Student: The target is a Tyr recombinase domain-containing protein from Gammaproteobacteria, and the binder is a 92-residue minibinder.

Target: MTPLRQQLIHCMQVRQFAPSTQRSYIDWVKQLAKAYHRSPDELSDDDLKQFLWSLSIDKHLAGGSCYQAFYALRFFYQEVLGRVFQQRLLPPIKRTQKIPELLSPEEVRLIITSCKKTKYRTVFSMCYGCGMRVGEVLALRVSDIDGPQGIVHIHQGKGRKDRRIIIAEQLLHILRKYWRTHPSQEYLFYGTESFKPLGRSSVQKMYTKVKQQVGIQKRGGIHGLRHAFATHQLSAGMPLVQLQHMLGHKSIQTTLRYTHWLPNYQARDGAEFDLIGSLGLSL

Starting design: MKLTKEEAEELTRDFLEHVLLPDFKKNGKKLTPQDVLEAFIIQFEILKEKAPGITEEEAAEIAKELVAEAASKEGLGSAIFLIDEYIEDYFS

Backbone model:
Amino acid sequence: MTPLRQQLIHCMQVRQFAPSTQRSYIDWVKQLAKAYHRSPDELSDDDLKQFLWSLSIDKHLAGGSCYQAFYALRFFYQEVLGRVFQQRLLPPIKRTQKIPELLSPEEVRLIITSCKKTKYRTVFSMCYGCGMRVGEVLALRVSDIDGPQGIVHIHQGKGRKDRRIIIAEQLLHILRKYWRTHPSQEYLFYGTESFKPLGRSSVQKMYTKVKQQVGIQKRGGIHGLRHAFATHQLSAGMPLVQLQHMLGHKSIQTTLRYTHWLPNYQARDGAEFDLIGSLGLSL
Amino acid sequence: MKLTKEEAEELTRDFLEHVLLPDFKKNGKKLTPQDVLEAFIIQFEILKEKAPGITEEEAAEIAKELVAEAASKEGLGSAIFLIDEYIEDYFS
């Protein structure tokens, strides 16, 4: 047993790591040392990056193993060797396994204002402003919008109930401008003809293009707009029942069990949290 | 290495309490709702790999319960909405 291994074990025992965690961390450090046939303290940041990134790129390990390797080595280098272990050493994670990155309100604003095609810009605005899934937006028919009342009727499949959402004033204004230039007899957001919806792949491609144009390096597809809605409204203090309704969640019982927060409807007159209005758009 | 359900729960609880949360709060940072979601996803991915004897639905439920307990102690219980949104999308 090397002195470094003994130090690692001591650090973990002092912190009361479970035996299985200790075994996992020792194994990762051992694999690192074996890969280079050198003591881990002699390895550069480039050596560490090459080892960690090879787990994903060359060995195709799943995200869980990649996270464990990263945090095991981060613990070892920072707590045992006293050396900075940078976040950029995290290996690439497959798209379906990676943590969705949160868009800031400014980044959302850039995406919406930089999208030159009104149809796609309006789809993005619905995803962010109403918390709708892109599939829900693309399935909207003209008859699903009550323009005078500012209400959208969202039809659900897959065992979910339909829901109705009040469209906040600025978003409703955007939607009315879109409608004036894109009349339709069937789908609100249509493809070539009004009886065919705009394709999800077309929307995703436009979203990715716009993100690249404005220099947003954050990963993720158009679902990131709905994620931003959920997170921004939660941070803005939207009542949990209202948030659950807008997102179309079946239950919030787990969330209520772990919050000691009682709903206090400060906006008892039905005021909506208007994320689109808060962006200060100039369309 | 394959773990039993109970061993996987111990591993992920230990990892959350002693590794992830301290790292997220490094340099006096406050935990955020996004951090709650990130902690869940990391735990979920670890469980799926280390406890192949449980379903992905069971792994998600275990990871959610562990993170929800920790988030509640930080006053972030409402952030569990973000976990529910992720789970709904993952299994859709």

How does the binder sit?

Tutor: Helix 1 lies against target F17, T21 and Y71, and helix 2 runs along target G64 to Q68 and Q97 to L102. Helix 3 meets target Y258, while helix 4 covers a hydrophobic patch around target L243 and pairs acids with nearby arginines. Every structure and binding outcome here comes from modeling, not measurement.

Student: Binder I46 packs against target G64 and Q68, and Y86 grazes target P100. Does predicted binding get worse or better with I46L+Y86K?

Tutor: Most likely neither, so the starting design remains the parent, our best so far. The pose shifts, with L46 still on target Q68 and K86 reaching target Q97. Gains and losses may cancel.

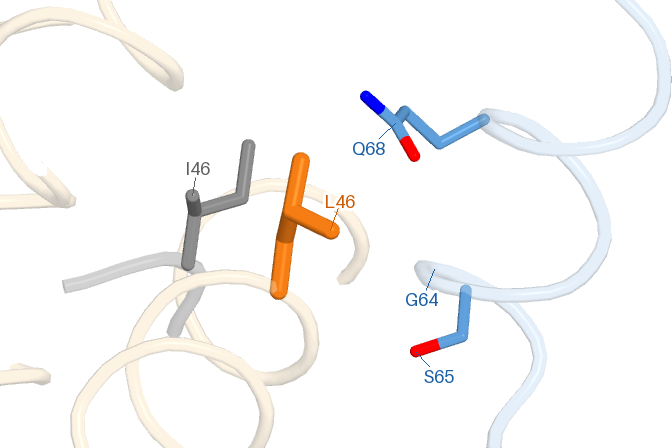
I46L beside target G64, S65 and Q68, with the old side chain gray, the new one orange and target residues blue. In every panel, a dashed line is a polar contact in that particular model; the description keeps to bonds found in a majority of the models.

Student: Binder E45 rests on target Q97, and E69 on target Y258. Would E45K+E69K bind better or worse than the parent?

Tutor: Far worse, by prediction. The model finds no reliable placement. Two charge reversals may suit this arginine-rich target poorly, but neither can be blamed alone.

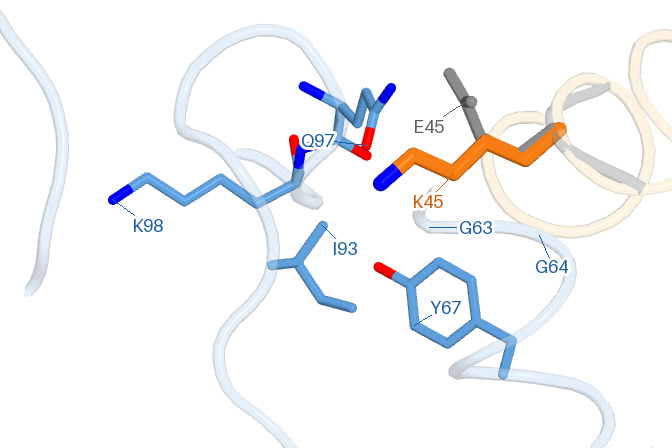
E45K near target Y67, Q97 and K98, with the mutant laid onto the parent's pose.

Student: Binder E38 lies against target I99. Is E38D predicted to be affinity-enhancing, affinity-reducing or neutral?

Tutor: Affinity-reducing, in the model. D38 forms a salt bridge with target R95, but the pose shifts and binder Q34 loses its hydrogen bonds to target P100 and H227. The new bridge apparently cannot cover that cost.

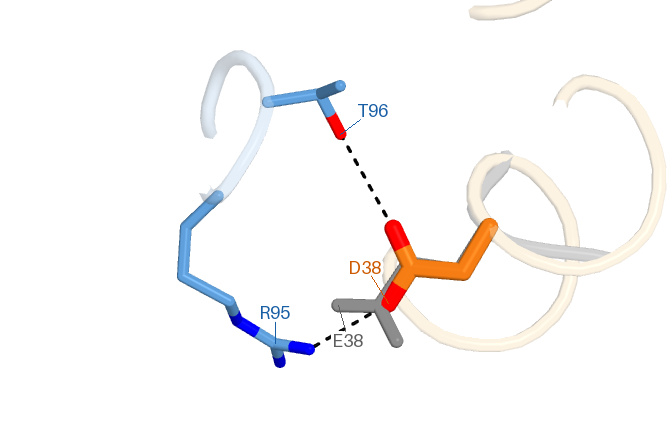
E38D near target R95 and T96, with the parent laid onto the new pose.

Student: Binder H18 touches target F17, and E45 touches target Q97. Does H18K+E45L undermine what the parent does well?

Tutor: No, it is predicted to build on it, and becomes the parent. K18 keeps target F17 and hydrogen-bonds to the target Q16 backbone. L45 adds target G63 and Y67, a surface that plausibly suits a nonpolar side chain. Either mutation could be responsible.

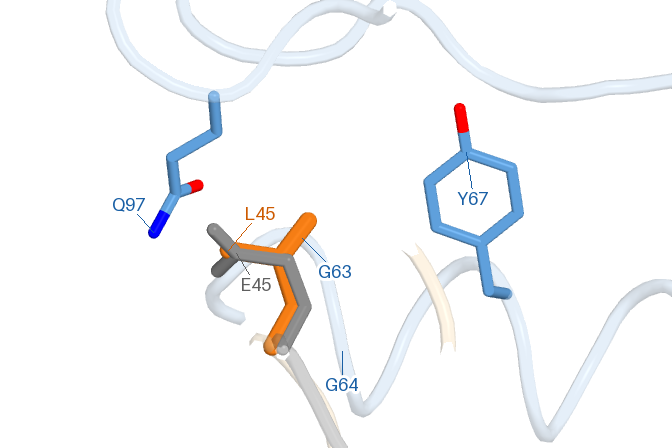
E45L among target G63, G64, Y67 and Q97.

Student: Binder E49 hydrogen-bonds to the backbone of target G63 to S65, and F81 nestles among target L234, L243 and I252. Is binding expected to get worse or better with E49R+F81Y?

Tutor: Far worse, most likely, and no dependable pose emerges. Arginine cannot replace a carboxylate accepting backbone hydrogen bonds at a helix's start, and tyrosine brings a hydroxyl into greasy surroundings. Either could hurt.

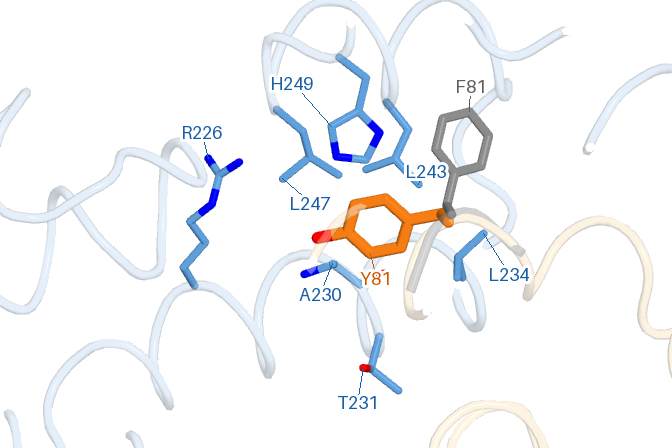
F81Y near target L234, L243, L247 and H249, with the mutant laid onto the parent's pose.

Student: Binder F15 starts out against target Y71, and S78 against target L240. Would F15S+S78A bind better or worse?

Tutor: Better than the parent, by prediction, so both carry forward. S15 only brushes target Y25, A78 stays on target L240, and binder V19 gains target F75. Less bulk may let helix 1 settle, or alanine may suit the leucine better.

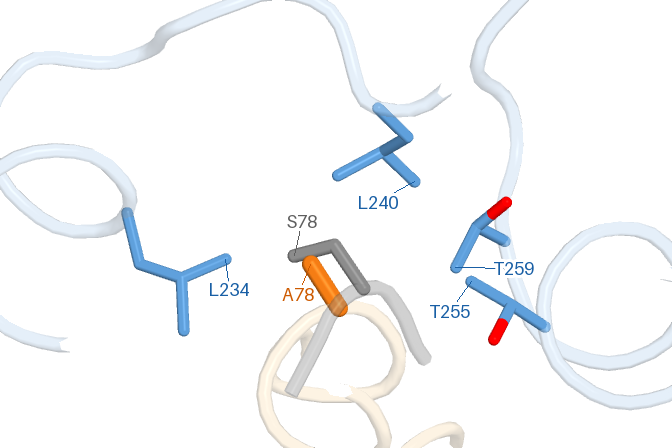
S78A near target L234, L240, T255 and T259.

Student: Binder E49 holds the backbone around target G64, and I80 touches target T254 and T255. How would you classify E49D+I80V?

Tutor: Neutral in predicted affinity, so the parent stays. D49 still hydrogen-bonds to target G64 and S65, and V80 keeps target T255. The shorter side chains seem to preserve the essential chemistry.

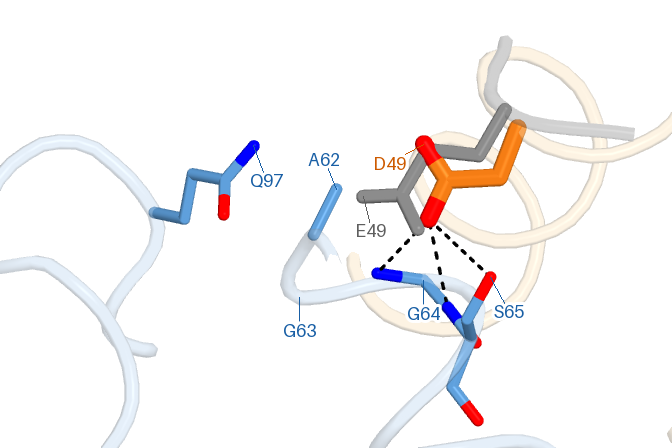
E49D beside target A62, G63, G64 and S65.

Student: Binder L11 leans on target T21. Does L11V undermine the parent?

Tutor: No, it keeps pace in the model, without replacing it. V11 touches target S20 and T21, so a smaller hydrophobic residue appears sufficient.

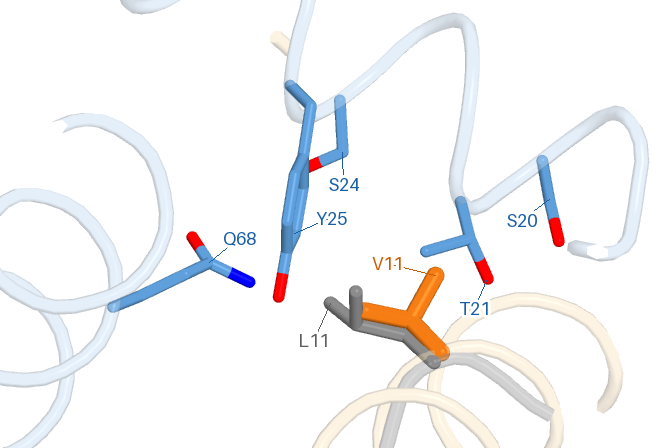
L11V near target S20, T21, S24 and Y25.

Student: Binder D14 hydrogen-bonds to target T21 and the target A18 backbone, while Y86 rests on target P100. Does predicted binding get worse or better with D14Y+Y86W?

Tutor: Far worse, most likely. W86 keeps target P100, but Y14 finds no stable partner, and binder K18 and V19 lose target F17. That suggests aspartate anchors helix 1, though the mutations are not separated.

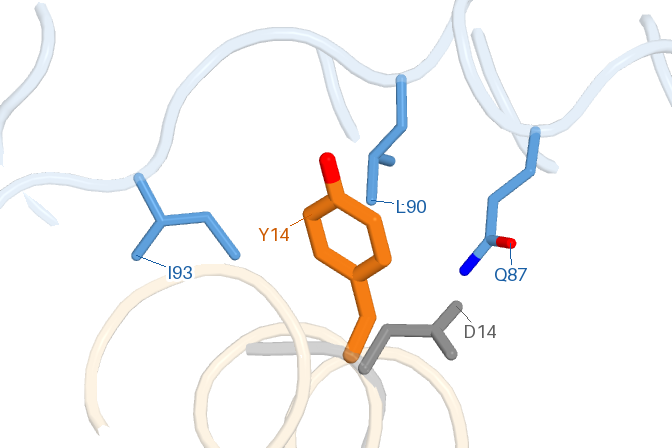
D14Y with target Q87, L90 and I93, with the parent laid onto the new pose.

Student: Binder E10 touches target A18 and hydrogen-bonds to target S20. Would E10A bind better or worse?

Tutor: Neither; it is predicted to be about the same, and the parent stays. A10 only skims that surface, so the hydrogen bond looks dispensable.

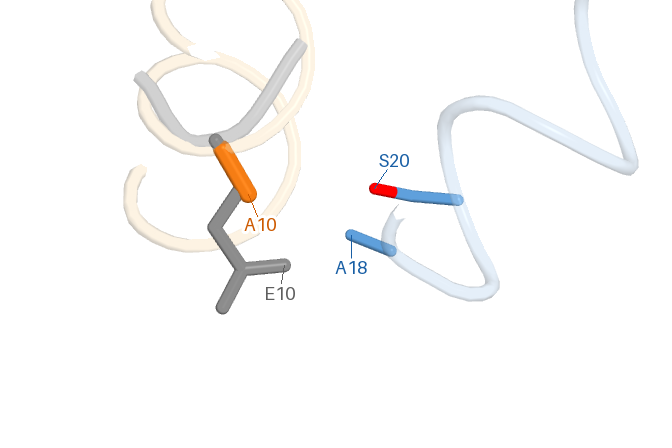
E10A beside target A18 and S20.

Student: Binder D89 grazes target H223. Is D89A enhancing, reducing or neutral?

Tutor: Neutral, by prediction, and it is not kept. A89 has no lasting target contact, but there was probably little to lose.

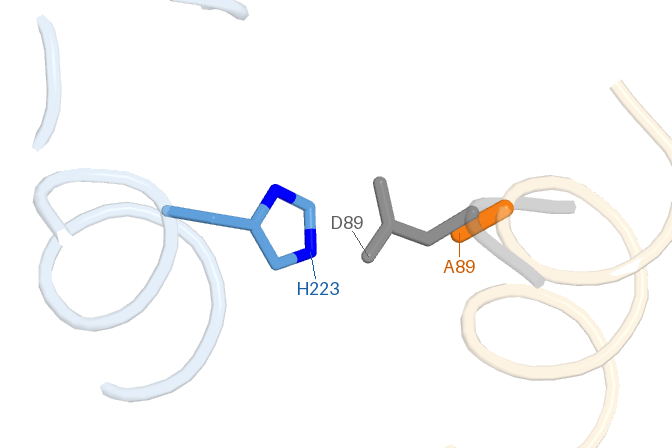
D89A near target H223.

Student: Binder E38 lies on target I99, and E49 bonds to target G63 through S65. Does E38S+E49R undermine the parent?

Tutor: Yes, severely, in the model. The pose shifts, S38 merely brushes target I93 and R95, and R49 loses the hydrogen bonds. Both mutants with E49R fare badly while aspartate is tolerated, which points to a need for an acid, although E49R never appears alone.

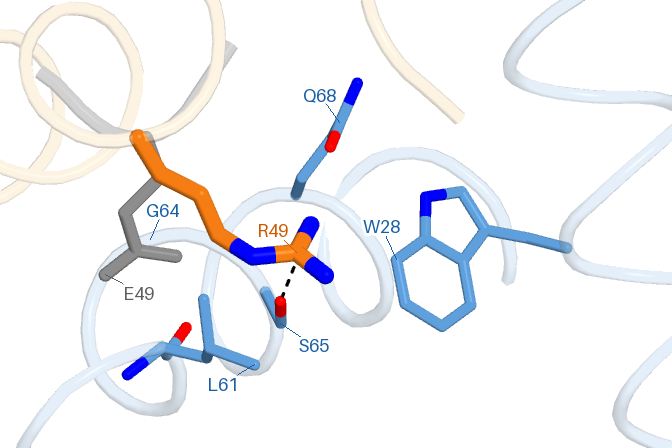
E49R near target W28, G64, S65 and Q68, with the parent laid onto the new pose.

Student: Binder V19 sits among target F17, Y25, Y71 and F75. Does predicted binding get worse or better with V19F?

Tutor: Better, most likely, and this becomes the parent. F19 meets the same aromatic residues, perhaps filling the space more fully. Elsewhere, binder S15 gains a hydrogen bond to target Q68, and E38 a salt bridge with target K94.

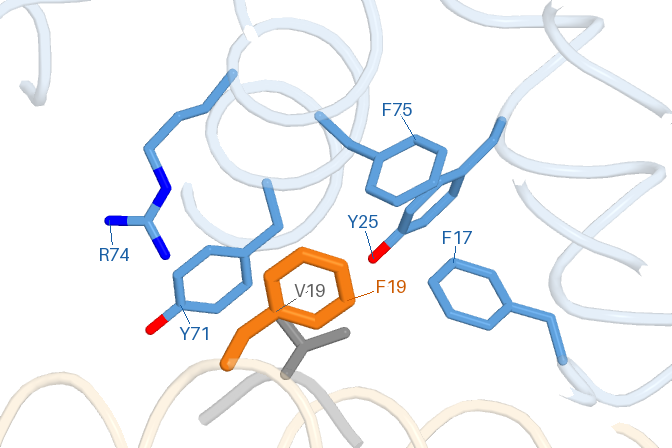
V19F among target F17, Y25, Y71 and F75.

Student: Binder I41 packs against target I99 and P100. Would I41Y bind better or worse?

Tutor: Worse than the parent, by prediction. Y41 keeps only target I99, while binder E38 loses target K94 and L45 loses target Q97. The ring may be too bulky beside this loop.

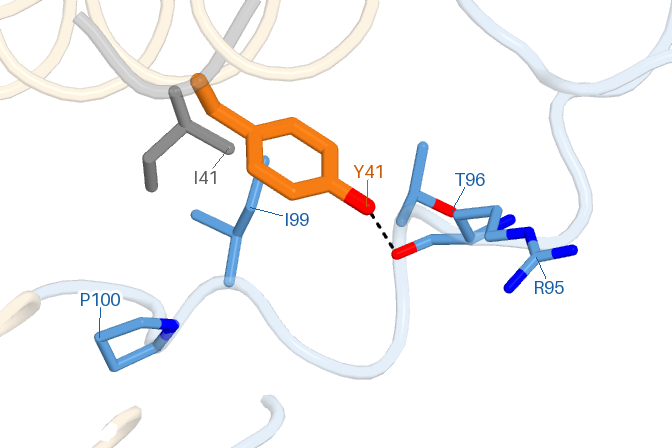
I41Y near target R95, T96, I99 and P100.

Student: Binder K18 touches target F17, and E85 forms a salt bridge with target R226 and a hydrogen bond with target H249. How would you classify K18S+E85V?

Tutor: Strongly affinity-reducing, in the model. S18 keeps target F17. V85 touches target H223, H227 and L247, but its side chain can make neither of glutamate's bonds. That is the likelier cause, though K18S may contribute.

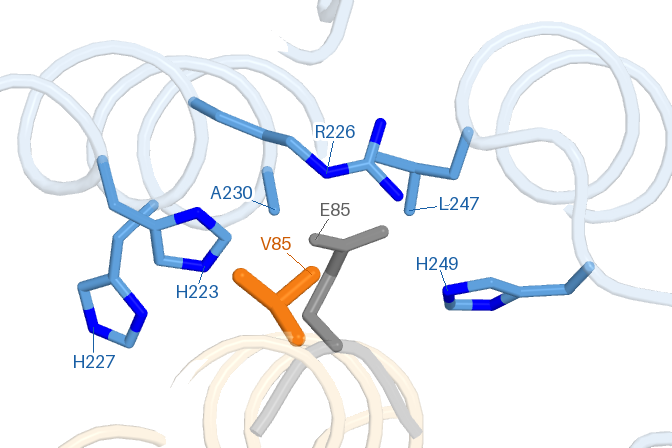
E85V among target H223, R226, H227 and H249.

Student: Binder F19 occupies the cluster of target F17, Y25, Y71 and F75. Does F19N undermine the parent?

Tutor: No, it is predicted to keep pace, and the parent stays. N19 retains target Y71 and hydrogen-bonds to target Y25 and R74. Polar bonds may make up for lost packing, so a ring is not required.

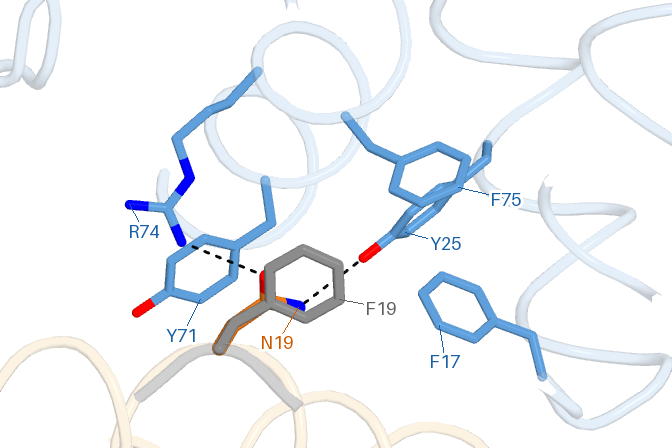
F19N near target F17, Y25, Y71 and R74.

Student: Binder E65 forms a salt bridge with target R257 and a hydrogen bond with target Y258, while E88 pairs with target R133 and R160. Does predicted binding get worse or better with E65D+E88Q?

Tutor: Most likely neither, so the parent stays. D65 only grazes target Y258, and Q88 target R133. These bridges seem to add little, perhaps because water competes for them.

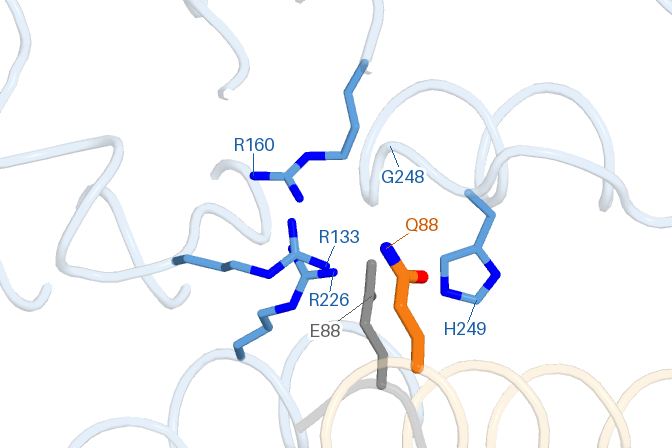
E88Q near target R133, R160 and R226.

Student: Which design is best overall?

Tutor: The one carrying F15S+H18K+V19F+E45L+S78A. It has a confidently modeled interface and is predicted to bind far better than the start.

Final design: MKLTKEEAEELTRDSLEKFLLPDFKKNGKKLTPQDVLEAFIIQFLILKEKAPGITEEEAAEIAKELVAEAASKEGLGAAIFLIDEYIEDYFS

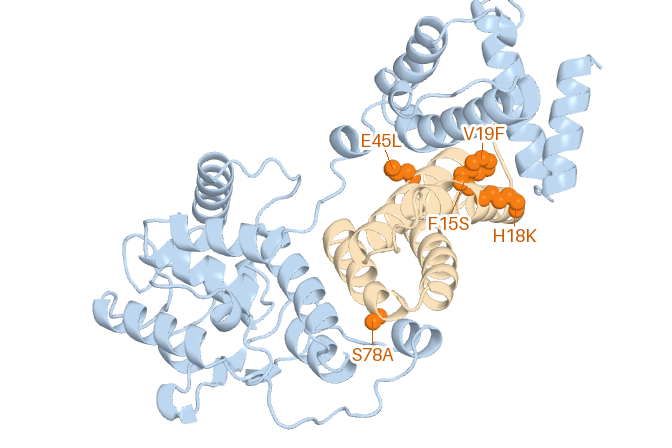
The final complex, with the target pale blue, the binder pale orange and side chains that differ from the start as orange spheres.

Student: So what does this target want from a binder?

Tutor: The predictions favor well-placed acids: binder D14 at target A18 and T21, glutamate or aspartate at 49 against target G64 and S65, and E85 at target R226 and H249. That evidence comes from paired mutations, as does the support for K18, L45 and small residues at 15 and 78.

For packing, they favor keeping binder I41 on target I99 and P100, and F81 among the target's leucines. Binder position 19 does well with phenylalanine for packing or asparagine for hydrogen bonds, while 10, 11, 65, 88 and 89 tolerate the changes tried.

They disfavor aspartate at binder 38 and tyrosine at 41, and warn against lysines at 45 and 69 together, arginine at 49, or giving up the acids at 14 and 85.